Varying an antibody against thioredoxin

The target is thioredoxin: MEHLATEEQFNEIIQSEEPVIVKFFADWCPDCKRMDMFIGDVMEEFNNYKWYQVNSDEIKGIAQQYEVMGIPSILIFQNGEKKAHQHSAYTKSPESVTEFLHQQLG

The starting binder is an antibody Fv: VH: QVQLVQSGAEVKKPGASVKVSCKAFGYTSTNVMFHWVRQAPGQGLEWVGWILLSSGETRYAQKFQGRVTMTRDTSISTAYMELSRLRSDDTAVYYCARHPGSSKLRDESWGQGTMVTVSS VL: DIQMTQSPSSVSASVGDRVTIACQASQYIFIYLNWYQQRPGKAPQLLIYKASTLQSGVPSRFSGSGSGTDFTLTINSLQPEDFATYYCQQDLDVPYTFGGGTKLEIK

Predicted starting complex, target first:
Amino acid sequence: MEHLATEEQFNEIIQSEEPVIVKFFADWCPDCKRMDMFIGDVMEEFNNYKWYQVNSDEIKGIAQQYEVMGIPSILIFQNGEKKAHQHSAYTKSPESVTEFLHQQLG
Amino acid sequence: QVQLVQSGAEVKKPGASVKVSCKAFGYTSTNVMFHWVRQAPGQGLEWVGWILLSSGETRYAQKFQGRVTMTRDTSISTAYMELSRLRSDDTAVYYCARHPGSSKLRDESWGQGTMVTVSS
Amino acid sequence: DIQMTQSPSSVSASVGDRVTIACQASQYIFIYLNWYQQRPGKAPQLLIYKASTLQSGVPSRFSGSGSGTDFTLTINSLQPEDFATYYCQQDLDVPYTFGGGTKLEIK
């Protein structure tokens, strides 16, 4: 999963005409580490989409700008706009993330 | 390259408190986590807790909960650890360690350690 | 709390030897396992994070492997500077517990 380290990289990637999947995380976050345990299987199922990750503590203000109130969160961007947002309360299992992605992408 | 410098050695009596500082040099971002780890003489490493420099959010090992307070001053890139109601078994070298908030660019630095001796 | 069991507690070896050190977690920790080196009188230094990723500046003779609960640090072709104490640490869940250490001594 490609790491977006700067605001400039983030702003470029979300302009994609194809939907892009962006995970918001932080290094201190236990639920984020638990997501890492299962997210590989989810990414394999949705391997026709590009996946990115953003450290909320590294890119100041992006999480606030897109109303990311908890982590980990899964956001979908297309044409510079936030198309969908899976709140951190619902990102705790592969089934919940997979269901969200099917609803939003297909 | 980041260098961490800790405050000097302390000798305390049981029941007192100690506050150890850890200042980062060569770094200006607040997107860092500071860990505190201690080592009693001749013993292994024991994790005490962490603090996020940006937010001040903390997590402590349960055995220190209620006795440890971690704080920071972002304007001078400094983290602090205060341990209260000291006991003789708190005698240890206390280390701070810092790493960036990005797991892709992990670059961990350690302070030189601060010896805290608790004796009557 | 997640307990970390290191083995052996000490090992004697010669320059040029290959040494392996084991670390076992009491719970599944995926790859959230770090290895530290501590030379006498010095602060610990990170060698490996996420089970197998070398920290910047760490010689390639160090390698880490494992996932889940069982992890191994391997040092190929020991050098004089490698005689130290080695600790594993899990950082999946607080408290970020350390193993008991493995002291590597010159034979």

Numbering runs sequentially along each chain, and residues without a heavy-chain or light-chain label belong to the target. Every structure and binding effect here is computed rather than measured.

The site spans a loop carrying D27 and W28, a second loop from N55 to E58, and a helical stretch with P30, K33, R34, D36 and M37. Broadly, the heavy chain faces the loops and the light chain faces the helix. Each variant is made from the current lead, initially the starting design.

The first variant pairs light-chain Y32R and L92V. The tyrosine rests against K33 and D36 and hydrogen-bonds to D36, while the leucine touches K33 and M37. The model says the pair weakens the interface, so it is set aside. No reliable pose emerges. Lost packing along the helix is a plausible cause, but neither mutation can be singled out.

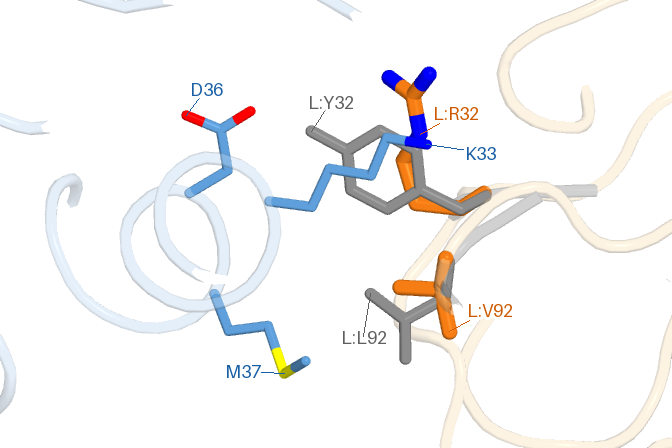
Light-chain Y32R and L92V beside K33, D36 and M37, with old side chains gray, new ones orange and target residues blue. In every panel, a dashed line is a polar contact in that particular model; the text goes by what most predictions agree on, which may be fewer bonds.

Next come heavy-chain H99Q and light-chain F30Y. The histidine has no consistent target contact, and the phenylalanine lies against D36 and M37. Set against the current lead, this variant is predicted to be a stronger binder, and both mutations carry forward. The tyrosine keeps the same partners and the glutamine finds none, while heavy-chain W50 and K104 lose touch with W28 and H3, respectively. These contacts do not explain the gain.

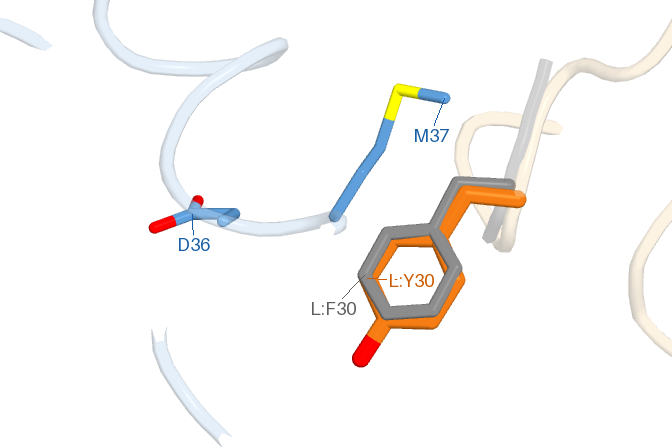
Light-chain F30Y beside D36 and M37.

Heavy-chain N31H and light-chain D91N replace an asparagine that touches D57 and an aspartate whose backbone hydrogen-bonds to K33. The variant is likely to bind far less avidly than the current lead. Its placement is uncertain, but the bulkier histidine or the loss of negative charge near K33 could be responsible.

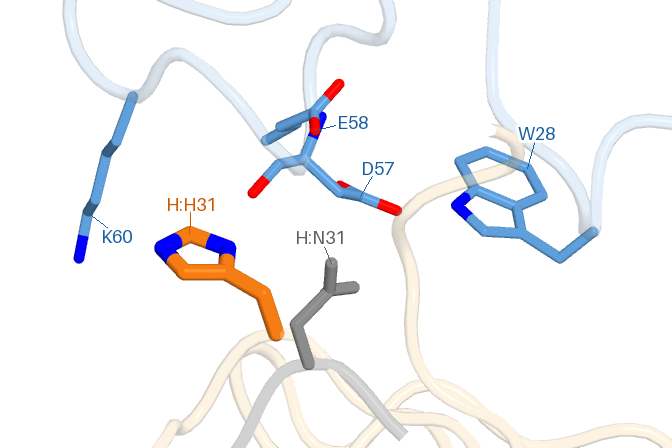
Heavy-chain N31H with W28, D57, E58 and K60.

Light-chain Y28W enlarges an aromatic side chain that leans on M37. The predicted result is a roughly equivalent binder, and the current lead keeps its tyrosine. Tryptophan also touches M37, suggesting that either ring gives the methionine enough surface.

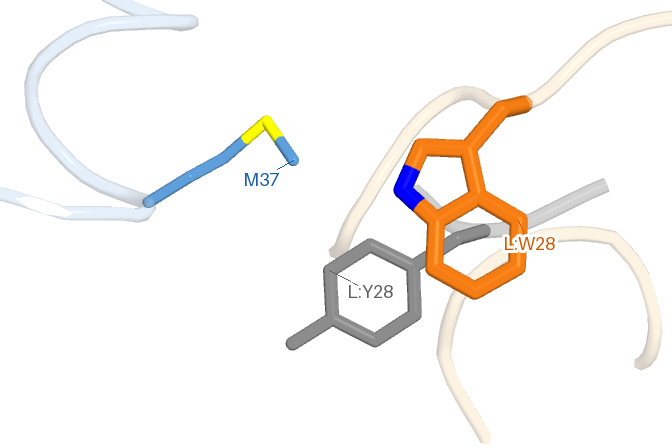
Light-chain Y28W next to M37.

Heavy-chain M33R puts a charge where methionine lies against W28. According to the prediction, this variant binds far worse than the current lead. It has no dependable pose. A flexible, nonpolar methionine probably suits the tryptophan ring better than a charged group that must shed water to fit.

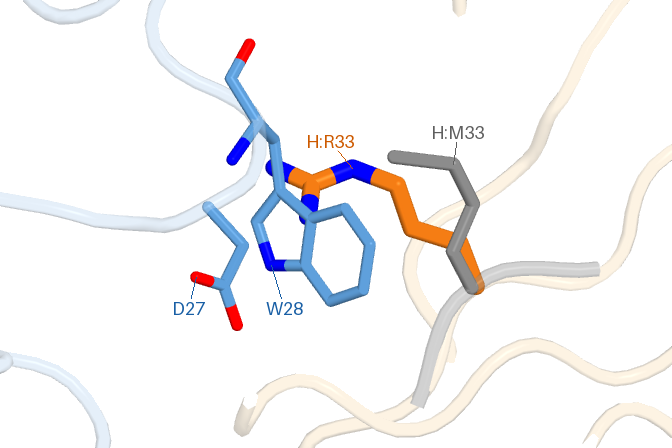
Heavy-chain M33R near D27 and W28.

Heavy-chain S103Y, in the third binding loop, replaces a serine with no stable target contact in the current lead. Engagement with the target likely intensifies greatly, and the variant becomes the current lead. The tyrosine lies against D27 and hydrogen-bonds to it through its own backbone. Heavy-chain N31 gains packing and hydrogen bonds with W28, although light-chain Y30 lets go of D36. The larger side chain may help seat the heavy chain against this target loop.

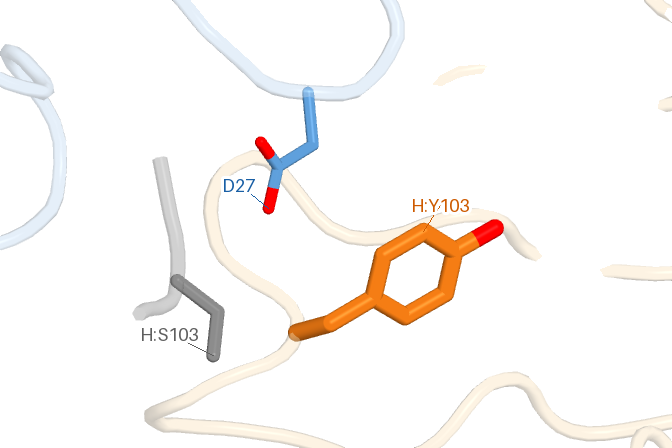
Heavy-chain S103Y beside D27.

Heavy-chain L105R changes a leucine that touches E58. The model says this greatly weakens the interface. Arginine near glutamate might promise a salt bridge, yet no convincing pose appears. The leucine's compact, nonpolar shape may matter more than a complementary charge.

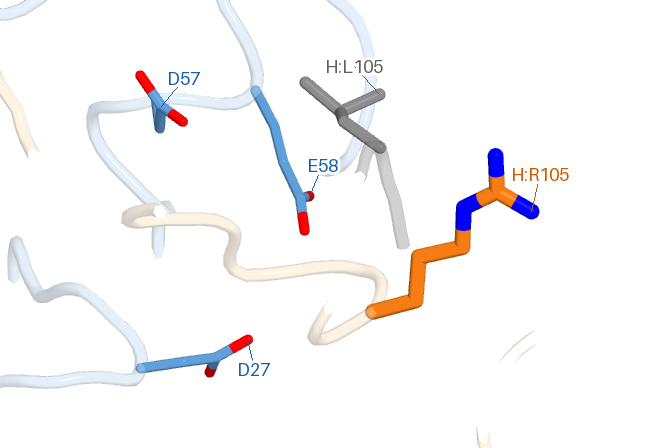
Heavy-chain L105R with D27, D57 and E58.

Heavy-chain G101R is combined with light-chain Y28W. The glycine's backbone hydrogen-bonds to N55 and to the backbone of D27, and the tyrosine touches M37. Against the current lead, the variant is a much weaker predicted binder. The new tryptophan still meets M37, and arginine touches W28 and forms a salt bridge with D57. However, the glycine's hydrogen bonds disappear, and heavy-chain N31 loses W28. Since the light-chain mutation alone changed little earlier, arginine is the likelier cause, perhaps by obstructing a close backbone approach.

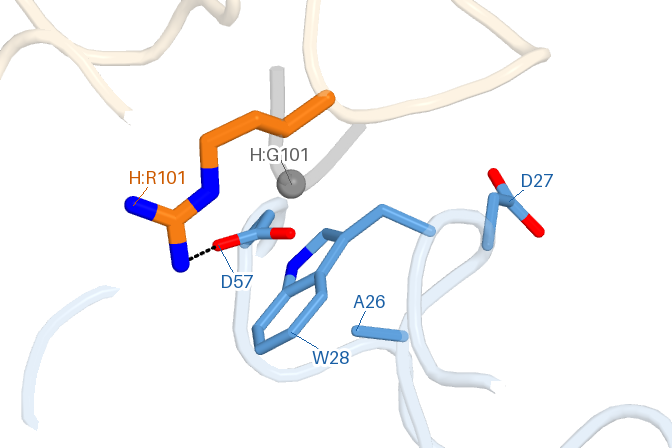
Heavy-chain G101R among A26, D27, W28 and D57.

Heavy-chain L105N swaps the leucine against E58 for a polar residue of similar size. This variant is likely to bind much less avidly than the current lead. Asparagine makes no lasting contact, heavy-chain M33 and W50 lose P30, and light-chain K50 loses its salt bridge to D27. Together with the arginine result, this suggests that the nonpolar leucine supports the wider interface.

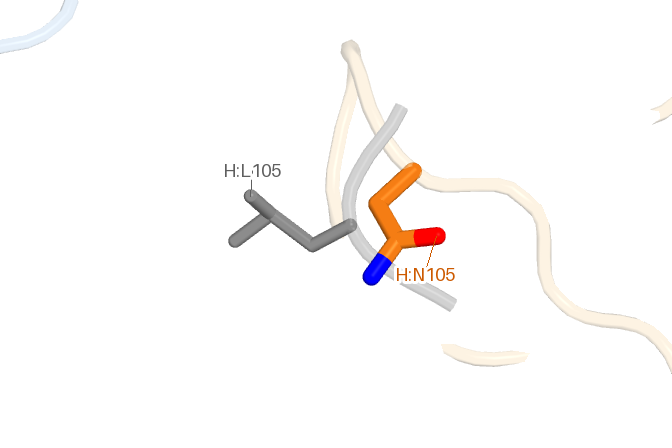
Heavy-chain L105N, with no target residue near enough to draw.

Heavy-chain G101S and Y103F alter the glycine bonded to D27 and N55 and the tyrosine resting on D27. Together they make a far poorer modelled binder than the current lead. The pose is unresolved. Serine may crowd the glycine's position, though the missing tyrosine hydroxyl could also contribute.

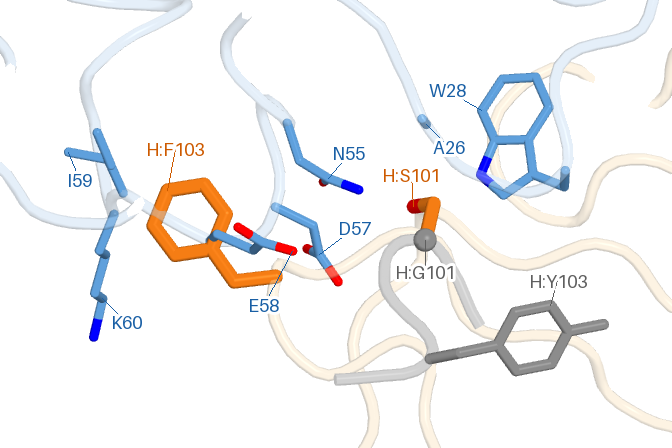
Heavy-chain G101S and Y103F near W28, N55, D57 and E58.

Light-chain Y30F and Y96D replace one tyrosine that touches M37 and another that only grazes P30 and K33. According to the prediction, binding is about the same, and neither mutation is kept. Phenylalanine holds on to M37, aspartate has no regular partner, and the light-chain K50 salt bridge to D27 drops out. Both positions appear tolerant, unless their effects cancel.

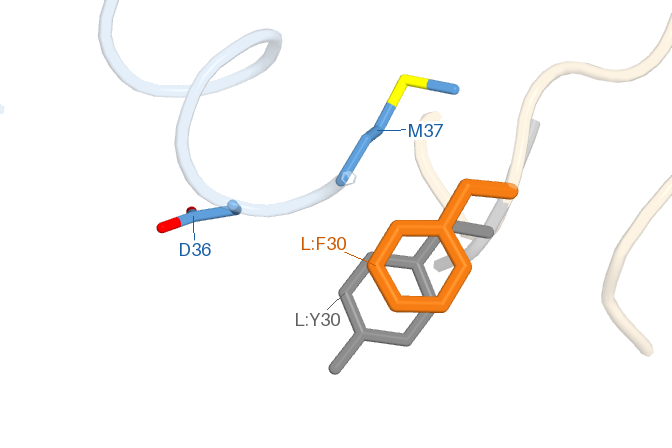
Light-chain Y30F beside D36 and M37.

Heavy-chain G101Y adds a large ring where the glycine backbone bonds to D27 and N55. Engagement with the target likely fades sharply. The tyrosine reaches D57, but the pose shifts, those backbone bonds vanish and heavy-chain N31 parts from W28. This position seems to have little room for a side chain.

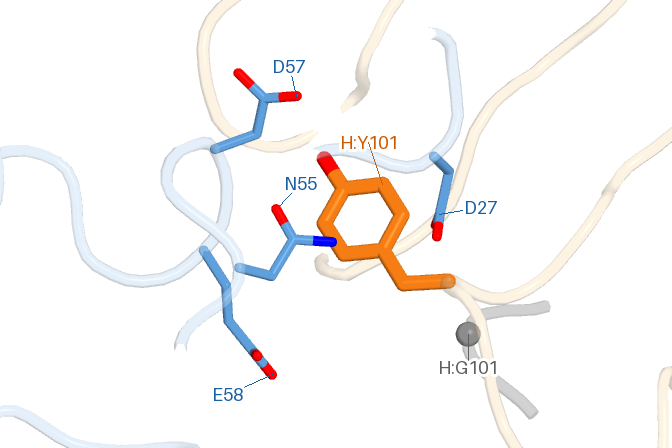
Heavy-chain G101Y with D27, N55, D57 and E58.

Heavy-chain P100G and G101S change that same glycine and the preceding proline, which just brushes D27 and W28. The model says the pair severely weakens the interface, and it cannot place the antibody with confidence. Removing proline may loosen the loop, while serine may hinder its approach to the target.

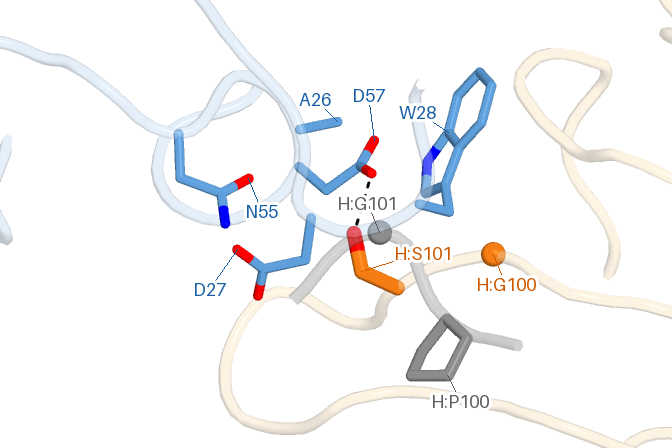
Heavy-chain P100G and G101S near D27, W28 and N55.

Heavy-chain N31K and M33R both sit in the first binding loop. The asparagine hydrogen-bonds to W28 and D57, and the methionine touches W28 and P30. Set against the current lead, the variant is computed to be a far weaker binder. No trustworthy pose results. The arginine was damaging alone in an earlier lead, so the lysine's share is unknown.

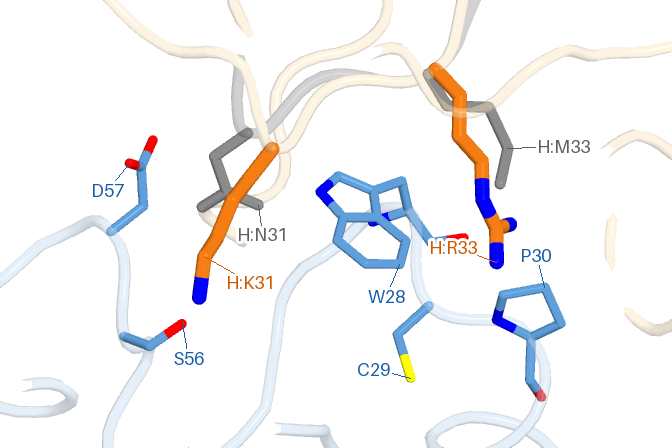
Heavy-chain N31K and M33R around W28, P30 and D57.

Heavy-chain S102M and light-chain D91E lengthen two side chains. The serine hydrogen-bonds to E58, and the aspartate holds K33 through a salt bridge and a backbone hydrogen bond. The variant is expected to bind far less avidly than the current lead. Its geometry is unclear, but methionine lacks the serine's hydroxyl and glutamate may overshoot K33, so either could be at fault.

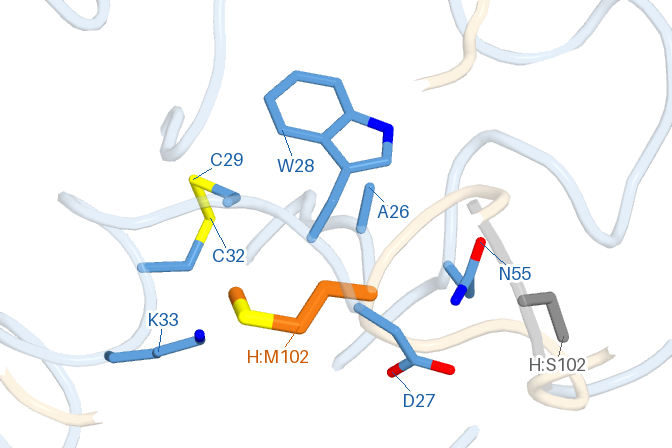
Heavy-chain S102M near D27, W28, K33 and N55.

Light-chain D93Q removes the charge from a residue that forms a salt bridge with R34. Relative to the current lead, it makes a much poorer predicted binder. Glutamine still hydrogen-bonds to R34, but the antibody adopts a different pose. The charge pair probably anchors the light chain in a way that a neutral hydrogen bond cannot.

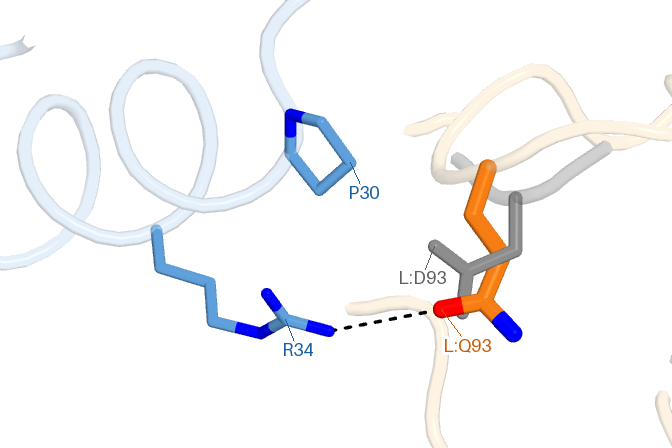
Light-chain D93Q beside P30 and R34.

Heavy-chain M33E places an acid where methionine meets W28 and P30. According to the prediction, it binds far worse than the current lead, with no settled pose. Charges of both signs fare badly here, which points to a need for nonpolar packing.

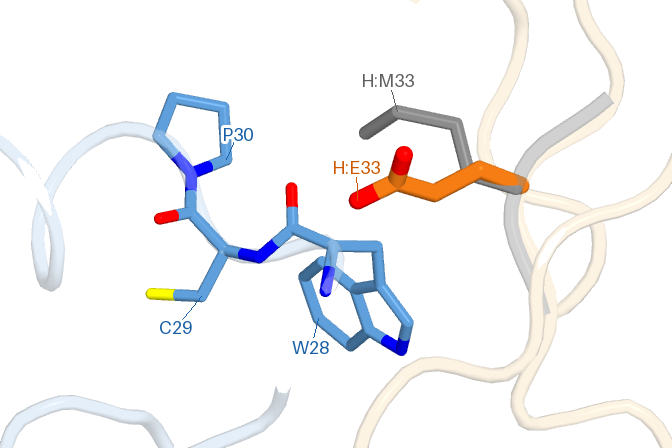
Heavy-chain M33E with W28, C29 and P30.

Light-chain K50I exchanges the lysine paired with D27 for a branched, nonpolar residue. Engagement with the target likely falls steeply. The model finds no clear arrangement for the complex. Losing the salt bridge may contribute, but it also disappeared with light-chain Y30F and Y96D at little apparent cost, so isoleucine itself may fit poorly.

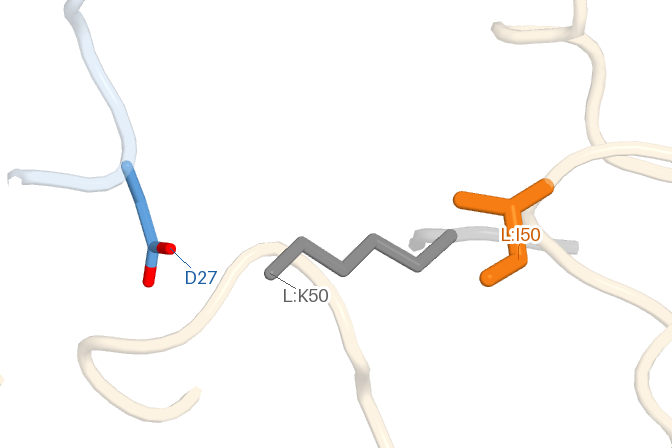
Light-chain K50I next to D27.

The best design carries heavy-chain H99Q and S103Y with light-chain F30Y, and is predicted to bind far better than the start: VH: QVQLVQSGAEVKKPGASVKVSCKAFGYTSTNVMFHWVRQAPGQGLEWVGWILLSSGETRYAQKFQGRVTMTRDTSISTAYMELSRLRSDDTAVYYCARQPGSYKLRDESWGQGTMVTVSS VL: DIQMTQSPSSVSASVGDRVTIACQASQYIYIYLNWYQQRPGKAPQLLIYKASTLQSGVPSRFSGSGSGTDFTLTINSLQPEDFATYYCQQDLDVPYTFGGGTKLEIK

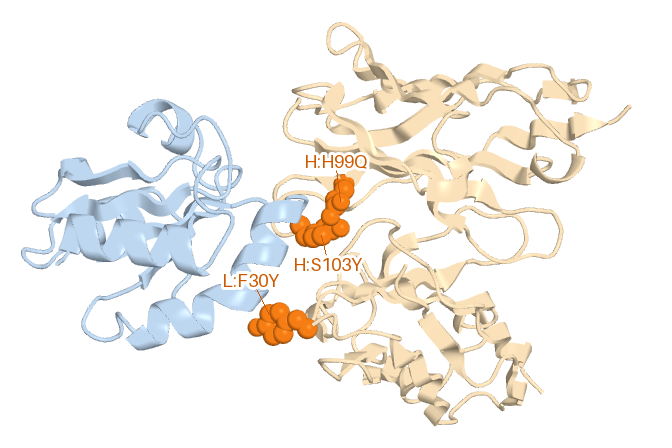
The whole complex, with thioredoxin pale blue, the antibody pale orange and the side chains that differ from the start as orange spheres.

At the target's loops, the predictions favor a close heavy-chain fit. Heavy-chain G101 lets the backbone reach D27 and N55, and heavy-chain Y103, the one improvement traceable to a single mutation, lies against D27. Nonpolar side chains suit heavy-chain M33, on W28 and P30, and heavy-chain L105, beside E58. The small, polar heavy-chain N31 and S102 supply hydrogen bonds, though neither was varied alone.

On the light chain, the predictions favor complementary charges, most clearly light-chain D93 opposite R34, and less certainly light-chain D91 opposite K33 and light-chain K50 opposite D27. Light-chain Y32 and L92 are best kept against the helix, while light-chain positions 28 and 30 accept more than one aromatic ring beside M37. The changes to avoid are adding a side chain at heavy-chain 101, making the nonpolar contacts charged or polar, and neutralizing the partner of R34.